Scientist: The target is an anti-sigma factor antagonist from a Rhodothermaceae bacterium, possibly just one domain: MSLNITWEFEDGIRVALLNGRVDSRNALLFKETVVGELEGDDRALILDFVSLDYISSAGLRVVLELAKLYSAPRQFLICGLSSAVQEVFEISGFTQIIKIYKTLEQARDSL

The starting binder is a nanobody, numbered sequentially rather than by an antibody scheme: DVQLQASGGGSVQAGGSLRLSCVASQNISLILVMGWYRQVPGSQRERVALIGKSLIKYAGSVEGRFTISRDNAKNSIYLQMNNLKPEDSAVYYCRAADDGVYWGQGTQVTVSS

The two are predicted to dock like this:
Amino acid sequence: MSLNITWEFEDGIRVALLNGRVDSRNALLFKETVVGELEGDDRALILDFVSLDYISSAGLRVVLELAKLYSAPRQFLICGLSSAVQEVFEISGFTQIIKIYKTLEQARDSL
Amino acid sequence: DVQLQASGGGSVQAGGSLRLSCVASQNISLILVMGWYRQVPGSQRERVALIGKSLIKYAGSVEGRFTISRDNAKNSIYLQMNNLKPEDSAVYYCRAADDGVYWGQGTQVTVSS
Repeated sequence: MSLNITWEFEDGIRVALLNGRVDSRNALLFKETVVGELEGDDRALILDFVSLDYISSAGLRVVLELAKLYSAPRQFLICGLSSAVQEVFEISGFTQIIKIYKTLEQARDSL
Repeated sequence: DVQLQASGGGSVQAGGSLRLSCVASQNISLILVMGWYRQVPGSQRERVALIGKSLIKYAGSVEGRFTISRDNAKNSIYLQMNNLKPEDSAVYYCRAADDGVYWGQGTQVTVSS
């Protein structure tokens, strides 16, 4: 029922590996945790959804806010969306704002 | 742009206490995450403590001895450092993270045995 985030970092690329759930109770903590880990010279942030079981509308709003915070010159990418979450991102227009990849490897390769 | 001014450093004997202050140029209630980092010459900066509205996090080496707090009315965050050890000696930096990462000037903490 909680969110756990683990991190990978290499060559200016920072990856948040999301595990568990994001809902209205922890959406702000999710945002603050991601922002607290960033370095000023990072060139990209990737959110990896592979192990995320659930994300609420409040969580999706945070993803949008992070994308706006970490726009150019930094890149903001996401990967590993389930089919259901992918569809919500498409309907909401997020694909026009955020680069979305099937896998972490594909997201890394785009950089 | 966020400007940060850190103060409160000094020299103290082991076991002593110090309180660091960091004043921000803008309303800290609008800043997502603030914190304290420290650096010993020749090493990378290390995170000491972070604070947000929901987030409080400490480095394991300082947990139980240091306390981060914020005072929105004074536009400040603080680091209360108790039971100081010589290995806590470093330059301490205040950090704000929002749409970017912003650093204050360092304040020296020196703990003698």

Where does it sit?

Colleague: On a helical stretch of the target from L28 to E37, the loop from L38 to G40, and nearby L69. All structures here, and all verdicts on whether binding rises, falls or holds, are computed rather than measured.

Scientist: Any binding penalty from the binder mutations G52M/G100I?

Colleague: Yes, a large predicted penalty. G52 in CDR2 grazes target E32, while G100 in CDR3 has no steady contact. The variant has no reliable pose. Either glycine might provide needed room or flexibility, but the pair doesn't tell us which.

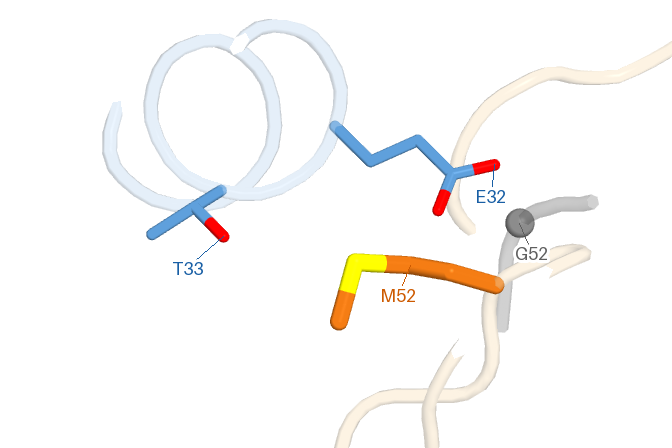
G52M near target E32 and T33, with the old side chain gray, the new one orange and target residues blue. The close-ups each come from a single predicted structure, whose polar contacts are dashed; the text goes by what most predictions agree on, which may be fewer bonds.

Scientist: If S54R/R95M were adopted, would it be worth keeping?

Colleague: No, predicted binding declines sharply. S54 in CDR2 packs against target L28 and L29, and R95 in CDR3 hydrogen-bonds to the backbone of target G36 and L38. No convincing complex forms. Arginine may crowd the leucines, and methionine's side chain cannot donate those bonds, so either could be responsible.

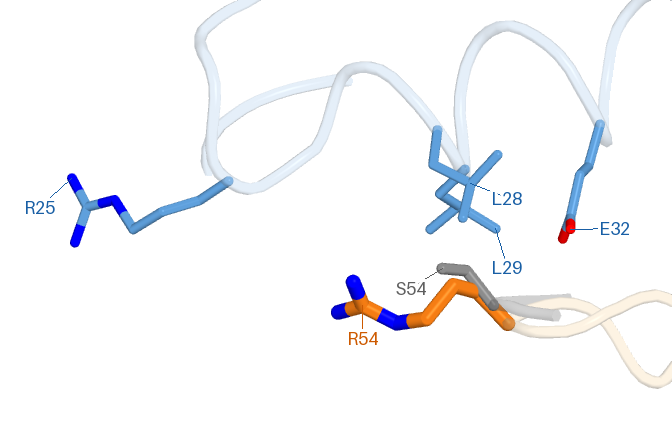
S54R with target R25, L28, L29 and E32.

Scientist: Should I expect D98T to boost binding?

Colleague: No, expect essentially no change. In CDR3, D98 brushes target V35 and L69, and threonine brushes only L69. Binder V101 also loses contact with target E39. Position 98 seems peripheral, and we keep the starting design.

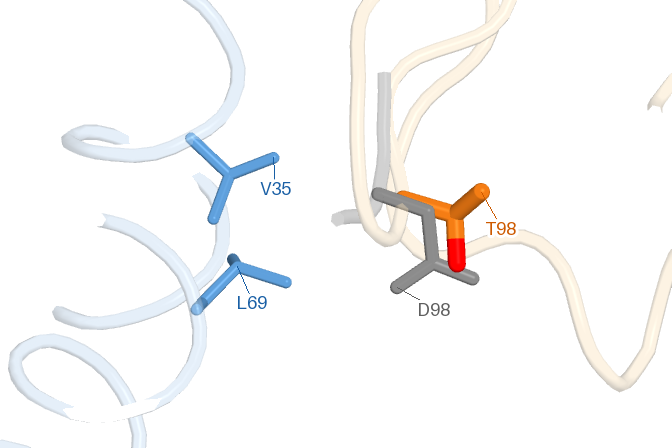
D98T with target V35 and L69.

Scientist: Does V33L give better affinity than the best design so far?

Colleague: No, much poorer predicted affinity. V33 in CDR1 rests on target E32, V35 and G36, whereas leucine keeps only V35. Other contacts reshuffle, with R95 losing its bond to target G36 and binder R47 gaining one. The longer side chain probably disturbs a close fit against the helix.

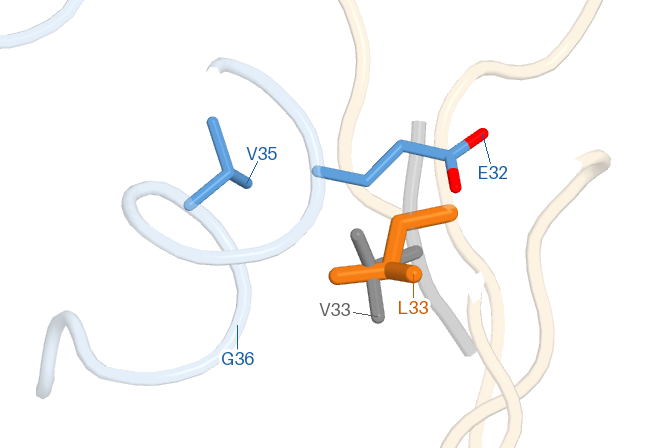
V33L with target E32, V35 and G36.

Scientist: Predict which way V101A shifts affinity.

Colleague: Downward; affinity likely drops steeply. V101 in CDR3 lies against target E39 and G40, and with alanine the binder finds no dependable placement. A lone methyl group may be too short to engage that loop.

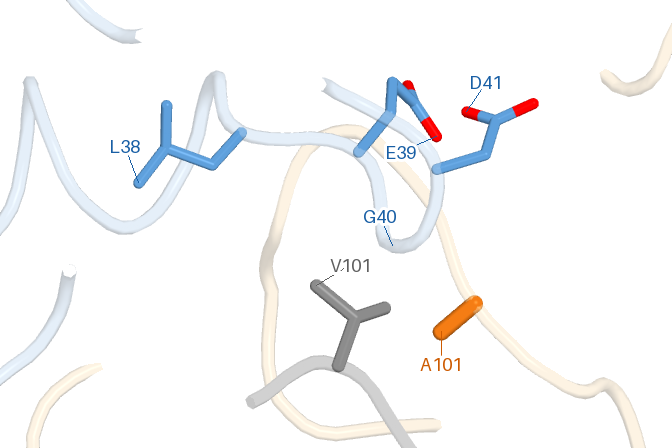
V101A, overlaid on the earlier design's pose, with target L38, E39, G40 and D41.

Scientist: Is there a binding penalty from V33S?

Colleague: Yes, a heavy one is predicted. Valine's contacts with target E32, V35 and G36 give way to an uncertain pose. Serine is smaller and polar, so it presumably fills that space poorly. Leucine also failed, suggesting that both shape and nonpolar character matter.

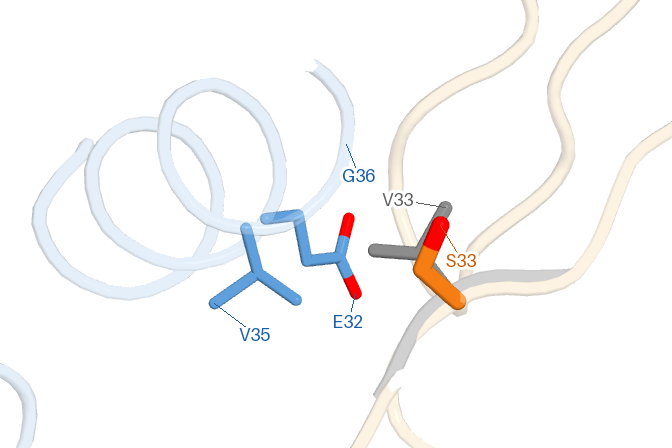
V33S with target E32, V35 and G36.

Scientist: Would L55W be worth keeping for binding purposes?

Colleague: No, modelled binding falls a long way. L55 in CDR2 packs against target L29 and E32, with a backbone hydrogen bond to E32. Tryptophan still touches both and bonds to E32, but binder K53 and S54 lose target L28, and V33 loses target V35. The bulky ring may push its neighbors off the helix.

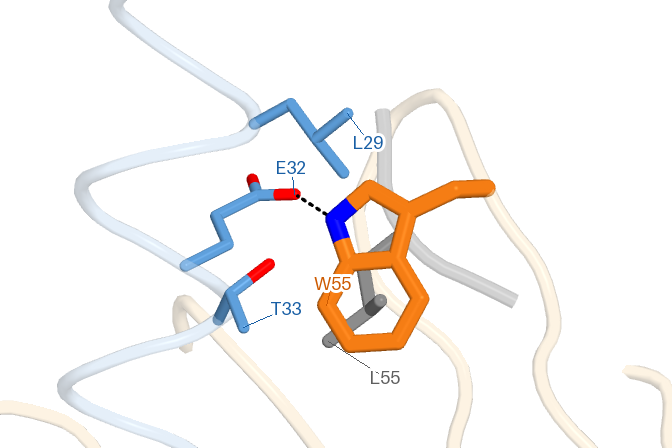
L55W with target L29, E32 and T33.

Scientist: Should I expect a boost from L55I?

Colleague: No, expect a decline, though a milder one. Isoleucine keeps leucine's contacts and adds target T33. However, V33 loses target V35 and G36, and binder K57 loses its salt bridge to target E37. Branching close to the backbone may shift how the binder sits.

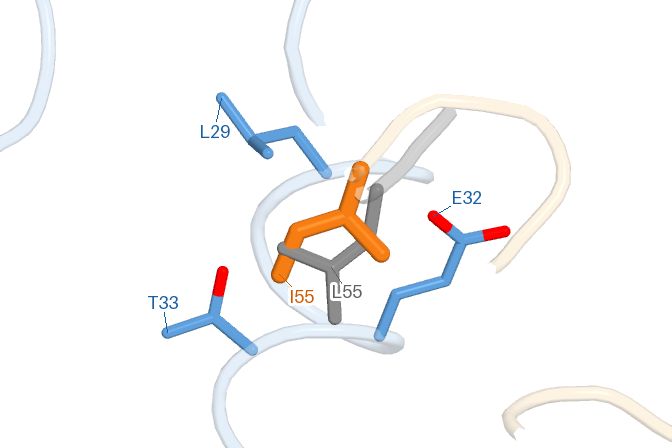
L55I with target L29, E32 and T33.

Scientist: Does L55D improve on the affinity of the best design so far?

Colleague: No, computed affinity is far poorer, and no trustworthy pose emerges. Aspartate removes the greasy surface facing target L29 and puts a negative charge near target E32, both plausible liabilities.

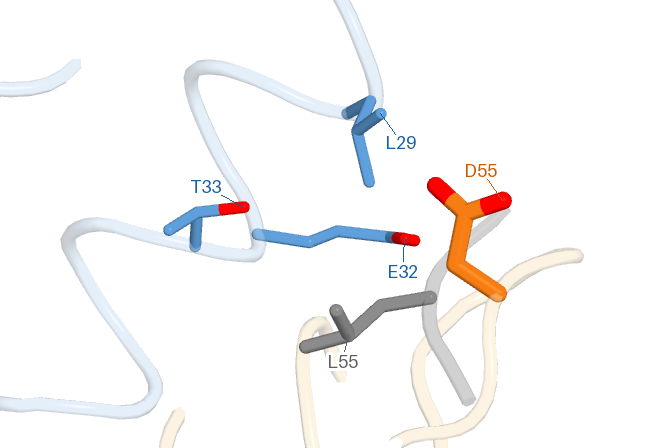
L55D, overlaid on the earlier design's pose, with target L29, E32 and T33.

Scientist: In which direction does L32F move affinity?

Colleague: Downward; affinity likely drops. L32 in CDR1 packs against target K31 and V35, while phenylalanine makes no lasting contact. The rigid ring may be unable to settle where leucine does.

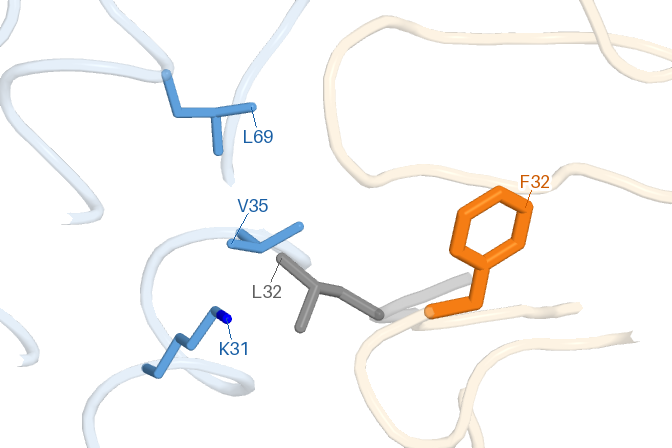
L32F with target K31, V35 and L69.

Scientist: Any penalty from G52K?

Colleague: Yes, a severe predicted penalty. Glycine only skims target E32, and although lysine might seem a natural partner for that glutamate, the variant has no credible pose. There is probably no room for a long side chain.

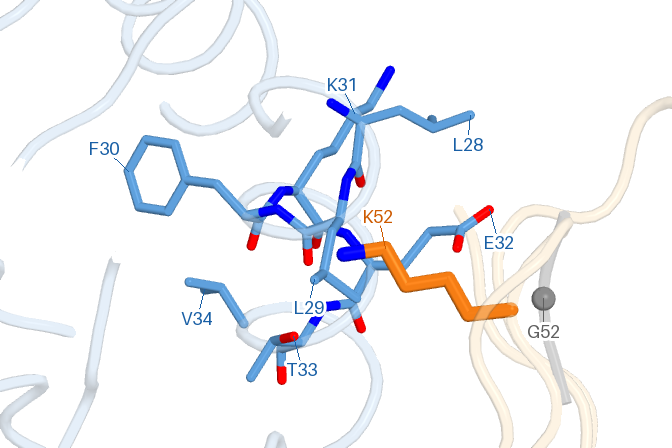
G52K, overlaid on the earlier design's pose, with target residues L28 through V34.

Scientist: If L32I were adopted, would it be worth keeping?

Colleague: Yes, predicted binding improves. Leucine touches target K31 and V35; isoleucine touches E32, V35 and L69, though binder K53 loses target L28. Its branching seems to suit the nonpolar patch formed by V35 and L69. This becomes the best design so far, and we build on it.

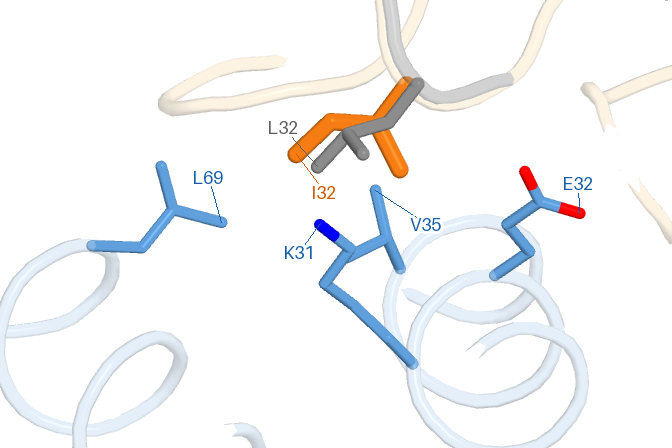
L32I with target K31, E32, V35 and L69.

Scientist: Should I expect L55G/R95K to boost binding?

Colleague: No, expect a large decline. Glycine gives up leucine's packing and hydrogen bond, barely reaching target E32. R95 now bonds to the backbone of target L38, and lysine reaches both that and G36. Binder L50 loses target G36, while a few contacts appear elsewhere. Losing leucine is the likelier cause, but the mutations aren't separated.

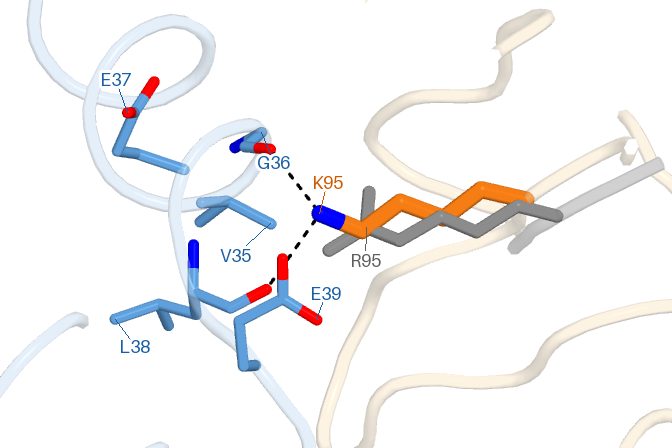
R95K with target V35, G36, E37, L38 and E39.

Scientist: Does S29E give better affinity than the best design so far?

Colleague: No, about equal predicted affinity. Neither serine nor glutamate at this CDR1 position holds a contact with the target, which probably explains the indifference. Serine stays.

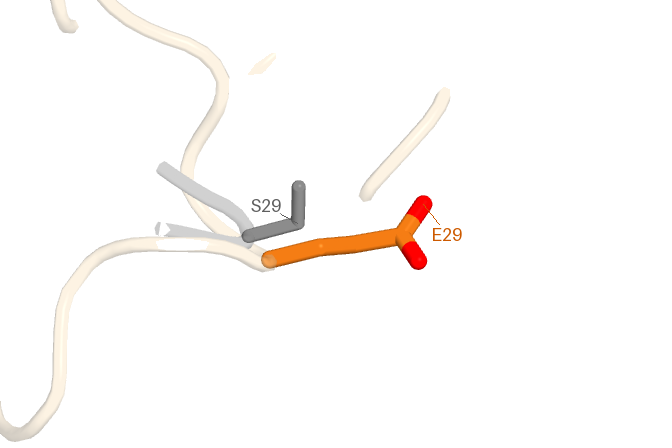
S29E, with no target residue near enough to draw.

Scientist: Predict the direction for V33R.

Colleague: Downward; affinity likely plummets, and the pose becomes unreliable. Arginine could in principle pair with target E32, but it is long and charged where compact valine fits against V35 and G36.

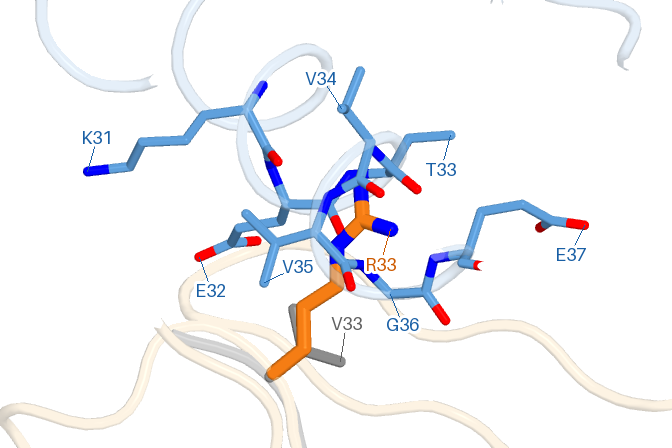
V33R, overlaid on the earlier design's pose, with target residues K31 through E37.

Scientist: Any binding penalty from S54A?

Colleague: None; it's a predicted bonus. Alanine keeps serine's packing against target L28 and L29 and the backbone hydrogen bond to E32, so the contacts alone don't explain the gain. Perhaps shedding a hydroxyl suits those greasy neighbors. S54A joins L32I in the best design so far.

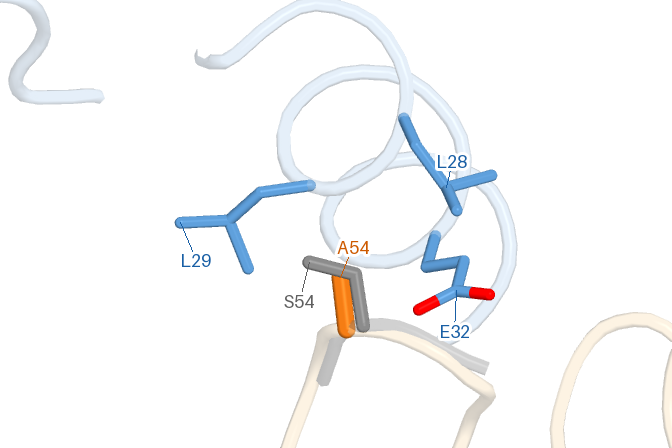
S54A with target L28, L29 and E32.

Scientist: Would G52S be worth adopting?

Colleague: No, predicted binding declines greatly. Serine turns glycine's faint touch on target E32 into packing and a hydrogen bond, but binder L55 loses both its packing and its backbone bond to that glutamate. Even a small side chain appears to displace a more valuable interaction.

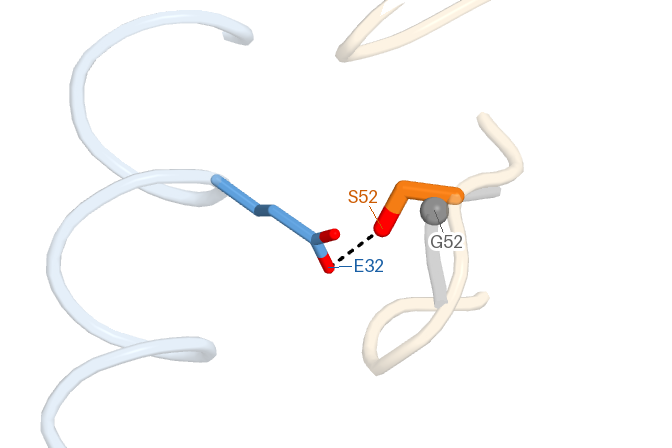
G52S with target E32.

Scientist: Should I expect I56L/V101N to boost binding?

Colleague: Yes, a boost is likely. Position 56 in CDR2 has no stable contact either way. Valine at 101 packs against target E39 and G40; asparagine keeps E39 and hydrogen-bonds to the backbone of L38 and E39. Framework Y37 also engages target E39, and I32 gains target K31, though K57 loses its salt bridge to target E37. The amide plausibly suits the loop's exposed backbone, but neither mutation is tested alone. Both are kept.

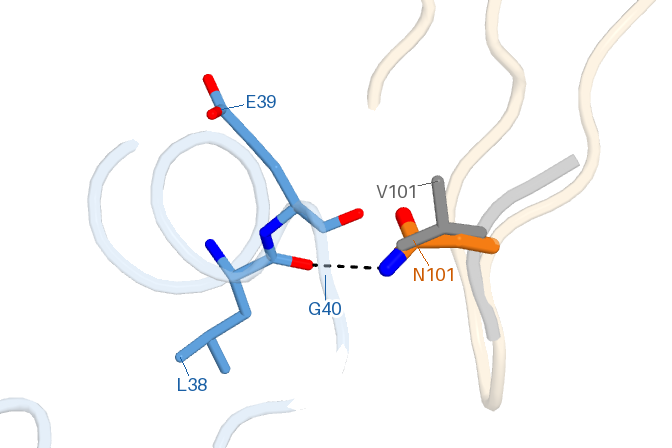
V101N with target L38, E39 and G40.

Scientist: Which design is best overall?

Colleague: The one carrying L32I/S54A/I56L/V101N, which has a confidently modelled interface and is predicted to bind far better than the start: DVQLQASGGGSVQAGGSLRLSCVASQNISLIIVMGWYRQVPGSQRERVALIGKALLKYAGSVEGRFTISRDNAKNSIYLQMNNLKPEDSAVYYCRAADDGNYWGQGTQVTVSS

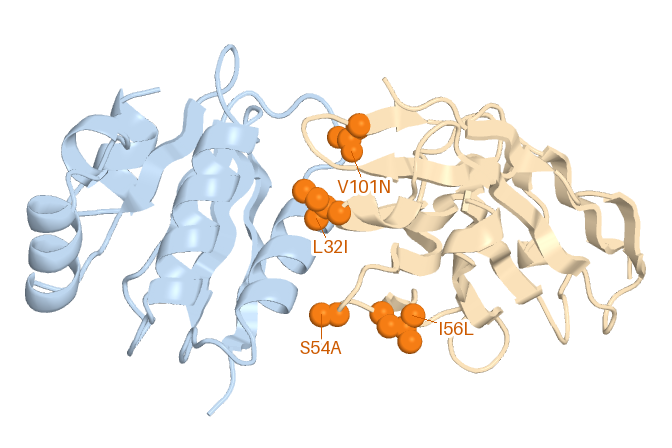
The whole final complex, with the target pale blue, the binder pale orange and side chains that differ from the start as orange spheres.

Scientist: So what does this target want from a binder?

Colleague: Along the helix, the predictions favor closely fitted nonpolar side chains. They prefer isoleucine at binder position 32, against target V35 and L69, and valine at 33, over V35 and G36. Alanine at 54 and leucine at 55 cover target L28 and L29, while positions 53 to 55 make backbone hydrogen bonds to target E32. Glycine at 52 seems to leave room for that arrangement.

Toward the loop, the favored design turns polar. R95 and N101 bond to the target's backbone, Y37 bonds to target E39, and R47 forms salt bridges with target E37 and E39.

The predictions argue against side chains at 52, aromatic rings at 32 or 55, charge at 33 or 55, and trimming 101 to alanine. Even V33L and L55I fare worse, so shape appears to matter alongside chemistry, and a new contact is worth little if it dislodges its neighbors.